# Reading an antibody interface, mutation by mutation

The target is a response regulator transcription factor from Anaerolineae bacterium.

Target sequence: MTDIFIISEYLMFGHGLESLLTEEKELNVVGHEKDFDLALEKIRKLQPDVVVVFGNASDKAYLSIMSILEAKPNTQIIGVSVQDNTCYTYRATRWNALDVSDLVNAIKGDSTVELKYVC

Starting design, an antibody Fv with VH and VL each numbered sequentially: VH: EVQLVESGAEVKKPGSSVKVSCKASGGTLNAPLVSWVRQAPGQGLEWMGGIFPTSGYANYAQKFQGRVTITADRSTSTVYMELSGLRSEDTAVYYCARGGEFLYFFALDLWGRGTLVTVSS VL: QSVLTQPPSASGTPGQRVTISCSGSSSNIGGFNVYWYQQLPGTAPKLLIYRNNEGSSGVPDRFSGSKSGTSASLAISGLRSEDEADYYCATEDDSLDGMVFGGGTKLTVL

Predicted structure:
């Protein structure tokens, strides 16, 4: 069972996705919020596996990936543009740097972010 | 080849309600969004609202909020629109229309033939 | 007034190119896909353009759409007498949380 949280300022897209996912037995929509700050509060409590964000390039929610990752560090984030079927997937690994050599090692061979288009 | 078959024309008195049905024929009501659009005589198209039949979620244009109810019965592949408190300006042809795929819910690619609702005293 | 502004009429002669404009705002055309509908006299509307510039299945290539900023345009090349119809632009509007139509343009083929 994969827990999904939906963030969308655009009611029809958020509810449309939720409706389509109703038929998927392995997927569970645990929350759906229009307001980004309320969404973050619920993400901290619900700890979803995936967060889907609908928006366009200027939306605050679309640009605030780090806030979602602070609420749930290992969640997969899928951004969906409402204009042009452009999607992205964002997944991060959180780790601690004790000195600059840790950062150098991450740069050289250990990506902590995976980006790909999912549409 | 799915077709949308609407209920027949109706004549109503002011203050009453009308309920128009829209049935999918030749397939099931698996459309992601079904919308209702009306057109008064000699006027343009006006979106009234729509429903996602799978979840039952309906949304309405602000102009009709409180007067319109849209429901779906998946077992019969039928969507209903009920408009209450009818006035003469509600005289119009009422269309049901199927929305497109994900992200294109308002690409209304299949329309009913329309139901004329006449409101007169 | 309609949220999406179209000229109330347009005309052309057979074989010519006609364009129909649709003006909106950042809350609608600027942020969402634009659709175009053709309504022949006495019939239900028909989807012509389903994402700014892509024709619906079975629509001739002489119908084309475009979008720039908060405005959209439908172009009909090789105009024919059967193109005489009403044409509507449509999109979502985020301030109204739903679909909006333009006021429509009556195209006359002379």
């Amino acid at each position: 069972m994969t827990d999904i949280f939906i963030i969308s300022e655009y009611l029809m897209f958020g509810h449309g996705l939720e409706s389509l996912l109703t038929e998927e037995k392995e997927l569970n929509v645990v929350g759906h919020e229009k307001d980004f700050d309320l969404a973050l509060e619920k993400i901290r409590k619900l700890q979803p596996d995936v967060v889907v964000v609908f928006g366009n390039a200027s939306d605050k929610a679309y640009l605030s990936i780090m806030s979602i990752l602070e609420a749930k560090p290992n969640t997969q984030i899928i951004g969906v543009s409402v204009q042009d079927n452009t999607c992205y997937t964002y997944r991060a690994t959180r780790w601690n740097a004790l000195d600059v050599s840790d950062l150098v090692n991450a740069i050289k061979g250990d990506s902590t972010v995976e980006l790909k288009y999912v549409c | 080849e799915v077709q949308l078959v609407e209920s027949g024309a109706e004549v109503k008195k002011p203050g009453s309600s009308v309920k128009v049905s829209c049935k999918a024929s030749g397939g099931t009501l698996n459309a992601p969004l079904v919308s209702w659009v009306r057109q008064a005589p000699g006027q343009g198209l006006e979106w009234m609202g729509g429903i996602f039949p799978t979840s039952g979620y309906a949304n309405y244009a602000q102009k009709f909020q409180g007067r319109v109810t849209i429901t779906a019965d998946r077992s019969t592949s039928t969507v209903y629109m009920e408009l209450s408190g009818l006035r003469s300006e509600d005289t119009a042809v009422y269309y049901c229309a199927r929305g497109g795929e994900f992200l294109y819910f308002f690409a209304l690619d299949l329309w009913g033939r329309g139901t004329l609702v006449t409101v007169s005293s | 007034q309609s949220v999406l502004t179209q000229p109330p009429s347009a005309s052309g002669t057979p074989g010519q190119r006609v364009t129909i404009s649709c003006s909106g705002s950042s809350s609608n055309i600027g942020g969402f896909n634009v659709y175009w509908y053709q309504q022949l006299p006495g019939t239900a509307p028909k989807l012509l353009i389903y994402r700014n510039n892509e024709g619906s299945s079975g629509v001739p290539d002489r119908f084309s759409g475009s979008k720039s900023g908060t405005s959209a345009s439908l172009a009909i090349s090789g105009l024919r007498s059967e193109d005489e119809a009403d044409y509507y632009c449509a999109t979502e509007d985020d301030s109204l949380d739903g679909m909006v139509f333009g006021g429509g343009t009556k195209l006359t083929v002379l």

The structures and the binding effects described here are all computed predictions, plausible but not measured.

## 1. H:L33→W / H:L103→N

The first candidate changes two heavy-chain residues (prefix H:; the light chain is L:), one in CDR-H1 and one in CDR-H3. It underperforms the starting design in silico, so the start remains the best design so far.

H:L33 rests against target M12, and tryptophan keeps that contact. H:L103 sits between target F13 and V80. Asparagine still touches F13 and its side chain hydrogen-bonds to the backbone of target S81, but V80 is lost. Further away, H:T54 loses target E23 and L:E92 loses target F13. A likely factor is that a polar side chain replaces a greasy one beside F13 and V80, though the two mutations were tested together and their effects can't be separated.

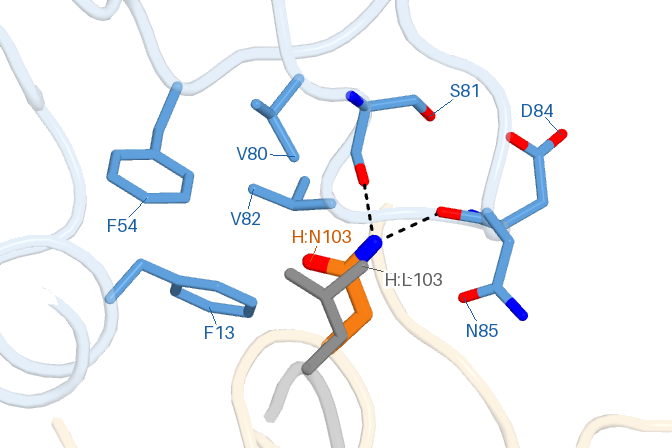
Close-up of H:L103→N, with the old side chain in gray, the new one in orange, and target residues F13, F54, V80, S81, V82, D84 and N85 in blue. Throughout, dashed lines are the polar contacts of just the one model drawn; the description keeps to bonds found in a majority of the models.

## 2. H:Y104→N / L:G31→Q

This candidate pairs a CDR-H3 mutation with one in CDR-L1. The modelled interaction is essentially unchanged, and the starting design stays in place.

H:Y104 hydrogen-bonds to target N85; the shorter asparagine makes almost no contact there. L:G31 begins with only marginal contact to the target, whereas glutamine hydrogen-bonds to target Y10 through its side chain and to target Q83 through its backbone. Perhaps the gain on the light chain offsets the loss on the heavy chain, but a paired test can't confirm that.

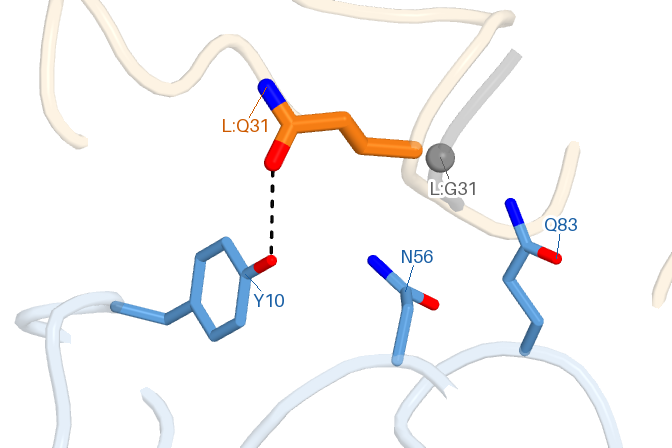
Close-up of L:G31→Q with target residues Y10, N56 and Q83.

## 3. H:F52→L / L:G30→Q

Here a CDR-H2 aromatic becomes aliphatic, and a CDR-L1 glycine gains a side chain. The modelled interaction gets weaker, and the starting design is kept again.

H:F52 lies across target M12, H15, G16 and S19. Leucine holds the first three but loses S19. Nearby, H:S55 also loses both its contact with S19 and its backbone hydrogen bond to it. L:G30 already hydrogen-bonds to target Q83 through its backbone, and glutamine does the same, so little changes there. The smaller, non-aromatic leucine probably covers this helix surface less well.

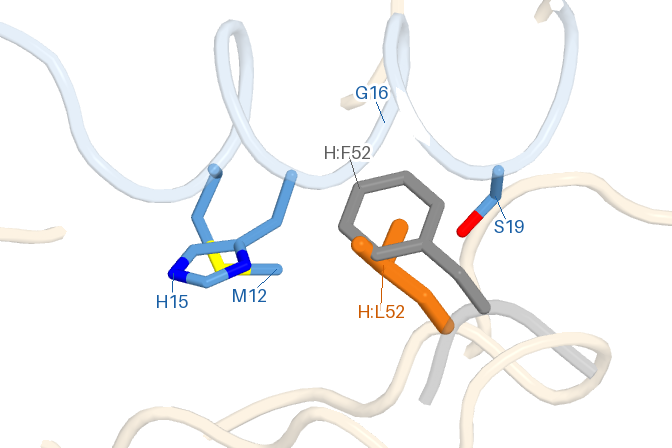
Close-up of H:F52→L with target residues M12, H15, G16 and S19.

## 4. H:Y57→F / L:G31→I

This candidate removes a hydroxyl in CDR-H2 and puts a branched aliphatic side chain in CDR-L1. It outperforms the starting design in silico and becomes the best design so far.

H:Y57 touches target H15. Phenylalanine keeps that contact and adds target L11. L:I31 now rests against target Y10, and its backbone hydrogen-bonds to target Q83. Elsewhere, H:T54 gains a hydrogen bond to target E23, while H:S55 loses its hydrogen bond to target S19. Both new side chains are more hydrophobic than the old ones, which plausibly suits L11 and Y10, but the credit can't be divided between them.

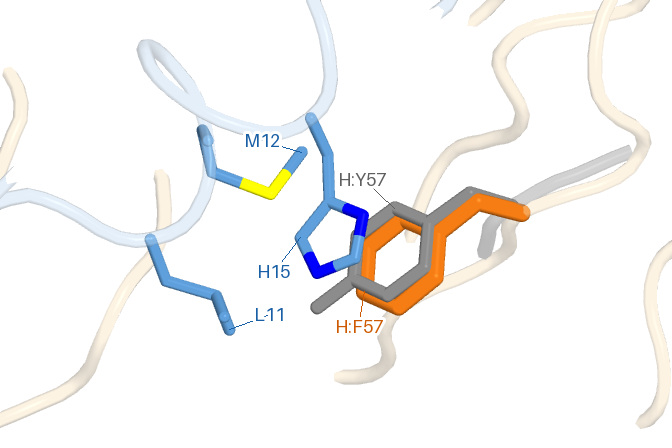
Close-up of H:Y57→F with target residues L11, M12 and H15.

## 5. H:S55→T / L:G30→H

Both mutations are made on the design carrying H:F57 and L:I31. The modelled interaction gets stronger again, and this candidate becomes the best design so far.

H:S55, in CDR-H2, touches only target S19 at this stage. Threonine keeps S19 and reaches target E18 as well. In CDR-L1, L:G30 has slight contact with target Q83, and histidine forms a backbone hydrogen bond to it. There are costs: H:L33 loses target M12, and H:L103 loses target V80. Threonine's extra methyl group may account for the wider contact at position 55, but the share owed to L:H30 remains unknown.

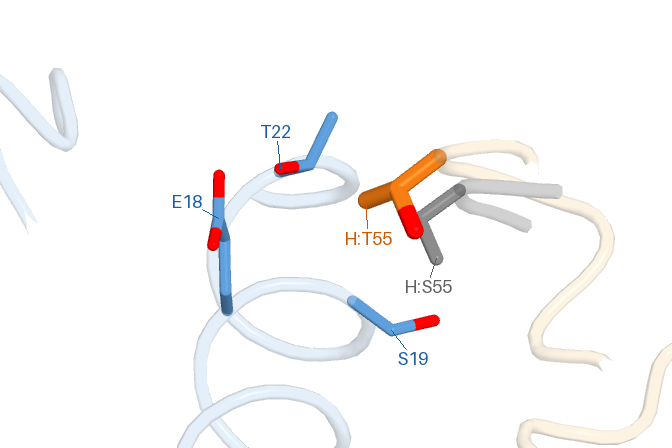
Close-up of H:S55→T with target residues E18, S19 and T22.

## 6. H:T54→F / L:E92→I

One mutation puts a large aromatic in CDR-H2; the other removes a charge from CDR-L3. This candidate is expected to hurt binding, so the best design so far carries on unchanged.

H:T54 touches target T22 and hydrogen-bonds to target E23. Phenylalanine contacts S19 and E23 but loses T22 and the hydrogen bond. L:E92 touches target M12 and F13, and isoleucine keeps only F13. Since phenylalanine's side chain cannot hydrogen-bond to the glutamate, that loss is a reasonable suspect, with L:I92 a possible contributor.

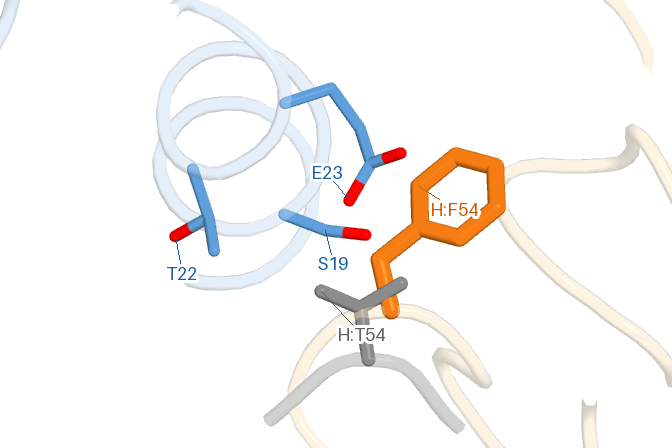
Close-up of H:T54→F with target residues S19, T22 and E23.

## 7. H:F105→I / L:E92→A

This candidate trims a CDR-H3 aromatic and shortens the CDR-L3 glutamate. Its predicted binding is about level with the best design so far, which is retained.

H:F105 touches target F13, G16 and L20. Isoleucine keeps F13 and picks up M12, but loses G16 and L20. L:A92 also keeps F13 while losing M12. Around them contacts shuffle: H:L33 regains M12, whereas H:P32 and H:F102 lose L20. Isoleucine is still hydrophobic, which may be why the change is tolerated.

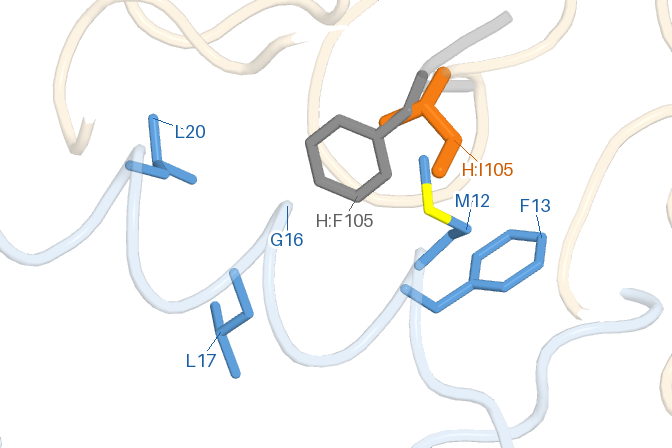
Close-up of H:F105→I with target residues M12, F13, G16, L17 and L20.

## 8. L:D94→S / L:D97→E

Both mutations fall in CDR-L3. The modelled interaction neither strengthens nor weakens noticeably, so the best design so far is unchanged.

L:D94 rests against target Y10, and so does serine. L:D97 touches target L11 and forms a salt bridge with target K34; glutamate preserves both. The simplest reading is that position 97 keeps its negative charge opposite a lysine, while the charge at position 94 has no evident partner in the listed contacts.

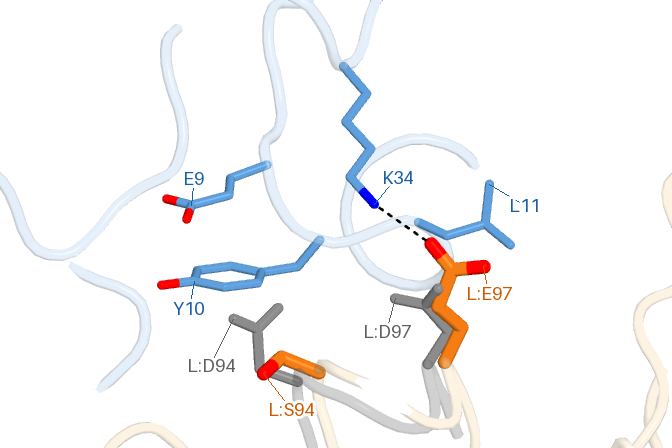
Close-up of L:D97→E and L:D94→S with target residues E9, Y10, L11 and K34.

## 9. H:F52→V / H:F106→W

The CDR-H2 phenylalanine is tested again, this time alongside a larger aromatic in CDR-H3. The candidate underperforms in silico, and the best design so far holds.

H:V52 keeps target H15 and G16 but loses M12 and S19. H:W106 touches M12, just as phenylalanine does. The neighbors also shift: H:T54 exchanges its hydrogen bond to E23 for one to S19, and H:F102 loses L20. Valine is much smaller than phenylalanine, so lost coverage is a likely cause, consistent with the leucine result, although H:W106 could also play a part.

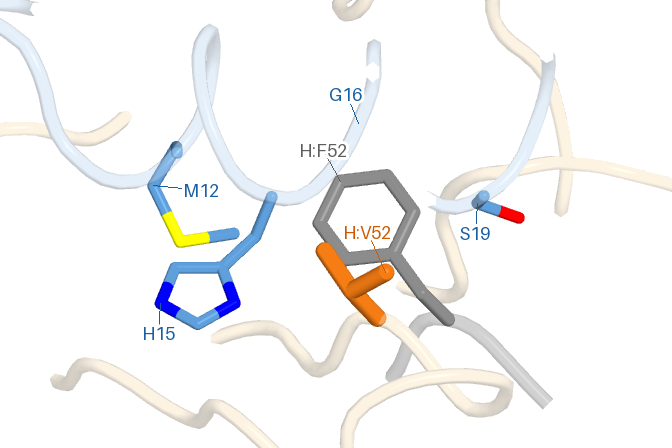
Close-up of H:F52→V with target residues M12, H15, G16 and S19.

## 10. H:L103→A / L:N33→R

This candidate shortens a CDR-H3 side chain and adds a long, positively charged one in CDR-L1. It is expected to hurt binding, and the best design so far is kept.

H:L103 rests against target F13, while alanine has only marginal contact with it. L:N33 begins with little contact, yet arginine touches target Q83 and its side chain hydrogen-bonds to the backbone of V82 and D84. The candidate therefore falls behind despite new polar contacts. The loss of hydrophobic bulk beside F13 may matter more.

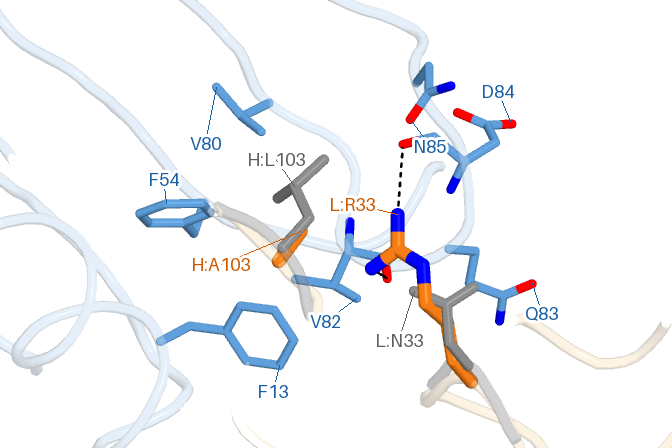
Close-up of L:N33→R and H:L103→A with target residues F13, F54, V80, V82, Q83, D84 and N85.

## 11. H:L103→E / L:D97→E

The CDR-H3 leucine becomes acidic, and the CDR-L3 aspartate is lengthened as in trial 8. The modelled interaction gets weaker, leaving the best design so far as it was.

H:E103 still touches target F13, and L:E97 again keeps L11 and the salt bridge with K34. H:P32 and H:F105 lose target L20. Because L:D97→E was also part of a neutral pair, suspicion falls on H:E103, perhaps because a negative charge fits poorly beside a hydrophobic ring.

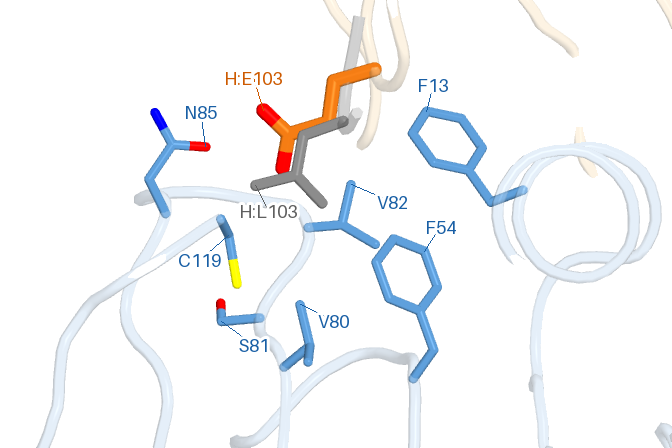
Close-up of H:L103→E with target residues F13, F54, V80, S81, V82, N85 and C119.

## 12. H:F105→Y / L:D97→M

This candidate adds a hydroxyl in CDR-H3 and replaces the CDR-L3 acid with a neutral side chain. It underperforms in silico, so the best design so far stands.

H:Y105 keeps target F13, G16 and L20, adds M12, and its side chain hydrogen-bonds to the backbone of L17. L:M97, by contrast, has no steady contact with the target, so both L11 and the salt bridge with K34 are gone. H:T54 also loses its hydrogen bond to E23. The missing salt bridge is the more obvious explanation, though tyrosine can't be cleared outright.

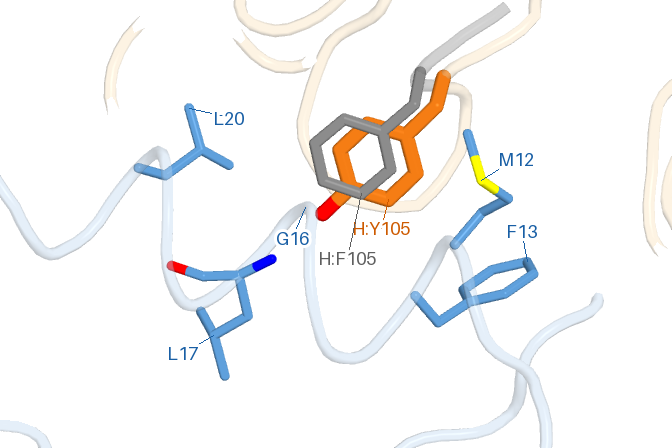
Close-up of H:F105→Y with target residues M12, F13, G16, L17 and L20.

## 13. H:N59→G / H:L103→R

Here a CDR-H2 side chain is removed, and position 103 receives a positive charge. Predicted binding holds roughly steady, and the best design so far is not replaced.

H:N59 touches target M12, and glycine nearly loses that contact. H:R103 leaves F13 but reaches D84 and N85, with side-chain hydrogen bonds to the backbone of S81, D84 and T86. Arginine's positive charge near D84 may help make up for the lost hydrophobic contact, something glutamate could not do.

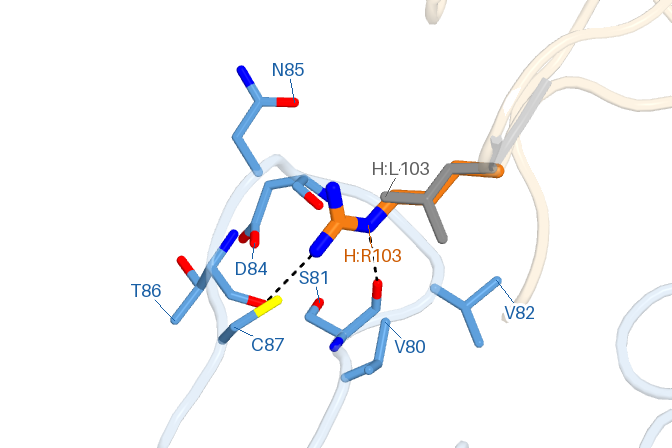
Close-up of H:L103→R with target residues V80, S81, V82, D84, N85, T86 and C87.

## 14. H:T55→N / H:F57→Y

Both mutations are in CDR-H2, and the second restores the starting residue. The modelled interaction gets weaker, and the best design so far remains the one from trial 5.

H:N55 keeps target S19 but loses E18. H:Y57 keeps H15 but loses L11, reversing the contact gained in trial 4. H:T54 also loses its hydrogen bond to E23. The return of a polar hydroxyl near L11 is one plausible reason, but the asparagine may contribute too.

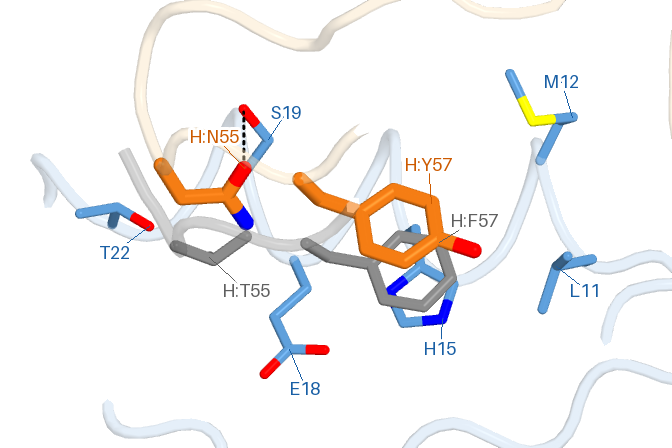
Close-up of H:T55→N and H:F57→Y with target residues L11, M12, H15, E18, S19 and T22.

## The final design

The overall best is the trial 5 candidate, which carries H:Y57→F, H:S55→T, L:G30→H and L:G31→I. It is predicted to bind far better than the start, and its modelled interface is moderately confident.

Final sequence: VH: EVQLVESGAEVKKPGSSVKVSCKASGGTLNAPLVSWVRQAPGQGLEWMGGIFPTTGFANYAQKFQGRVTITADRSTSTVYMELSGLRSEDTAVYYCARGGEFLYFFALDLWGRGTLVTVSS VL: QSVLTQPPSASGTPGQRVTISCSGSSSNIHIFNVYWYQQLPGTAPKLLIYRNNEGSSGVPDRFSGSKSGTSASLAISGLRSEDEADYYCATEDDSLDGMVFGGGTKLTVL

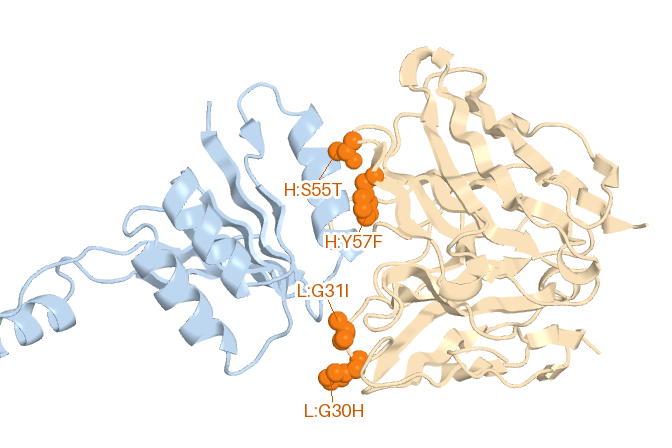
The whole final complex, with the target in pale blue, the binder in pale orange, and the side chains that differ from the start as orange spheres.

## What this target wants from a binder

The predictions favor a broad hydrophobic surface against the target helix around L11 to L20, edged by a few well-placed polar contacts. At H:52, they favor phenylalanine: leucine and valine each lose contacts and appear only in weaker candidates. At H:57, phenylalanine reaches L11 where tyrosine does not, and the modelled results move accordingly in both directions, though always with a partner mutation.

At H:55, threonine looks better than serine or asparagine, again only in paired tests. H:T54 is best left small and able to hydrogen-bond to E23; all four later candidates that lose this bond are weaker, though each carries other changes.

H:103 favors leucine. Asparagine, alanine and glutamate all come with weaker predictions, while arginine is tolerated. H:105 seems more forgiving, since isoleucine is neutral in its pair and tyrosine's effect is unclear.

On the light chain, L:97 should stay acidic to face K34, as aspartate or glutamate. Isoleucine at L:31 and histidine at L:30 belong to the improved designs, but neither is proven alone. The main things to avoid are shrinking H:F52, placing an acid at H:103, and giving up the charge at L:97.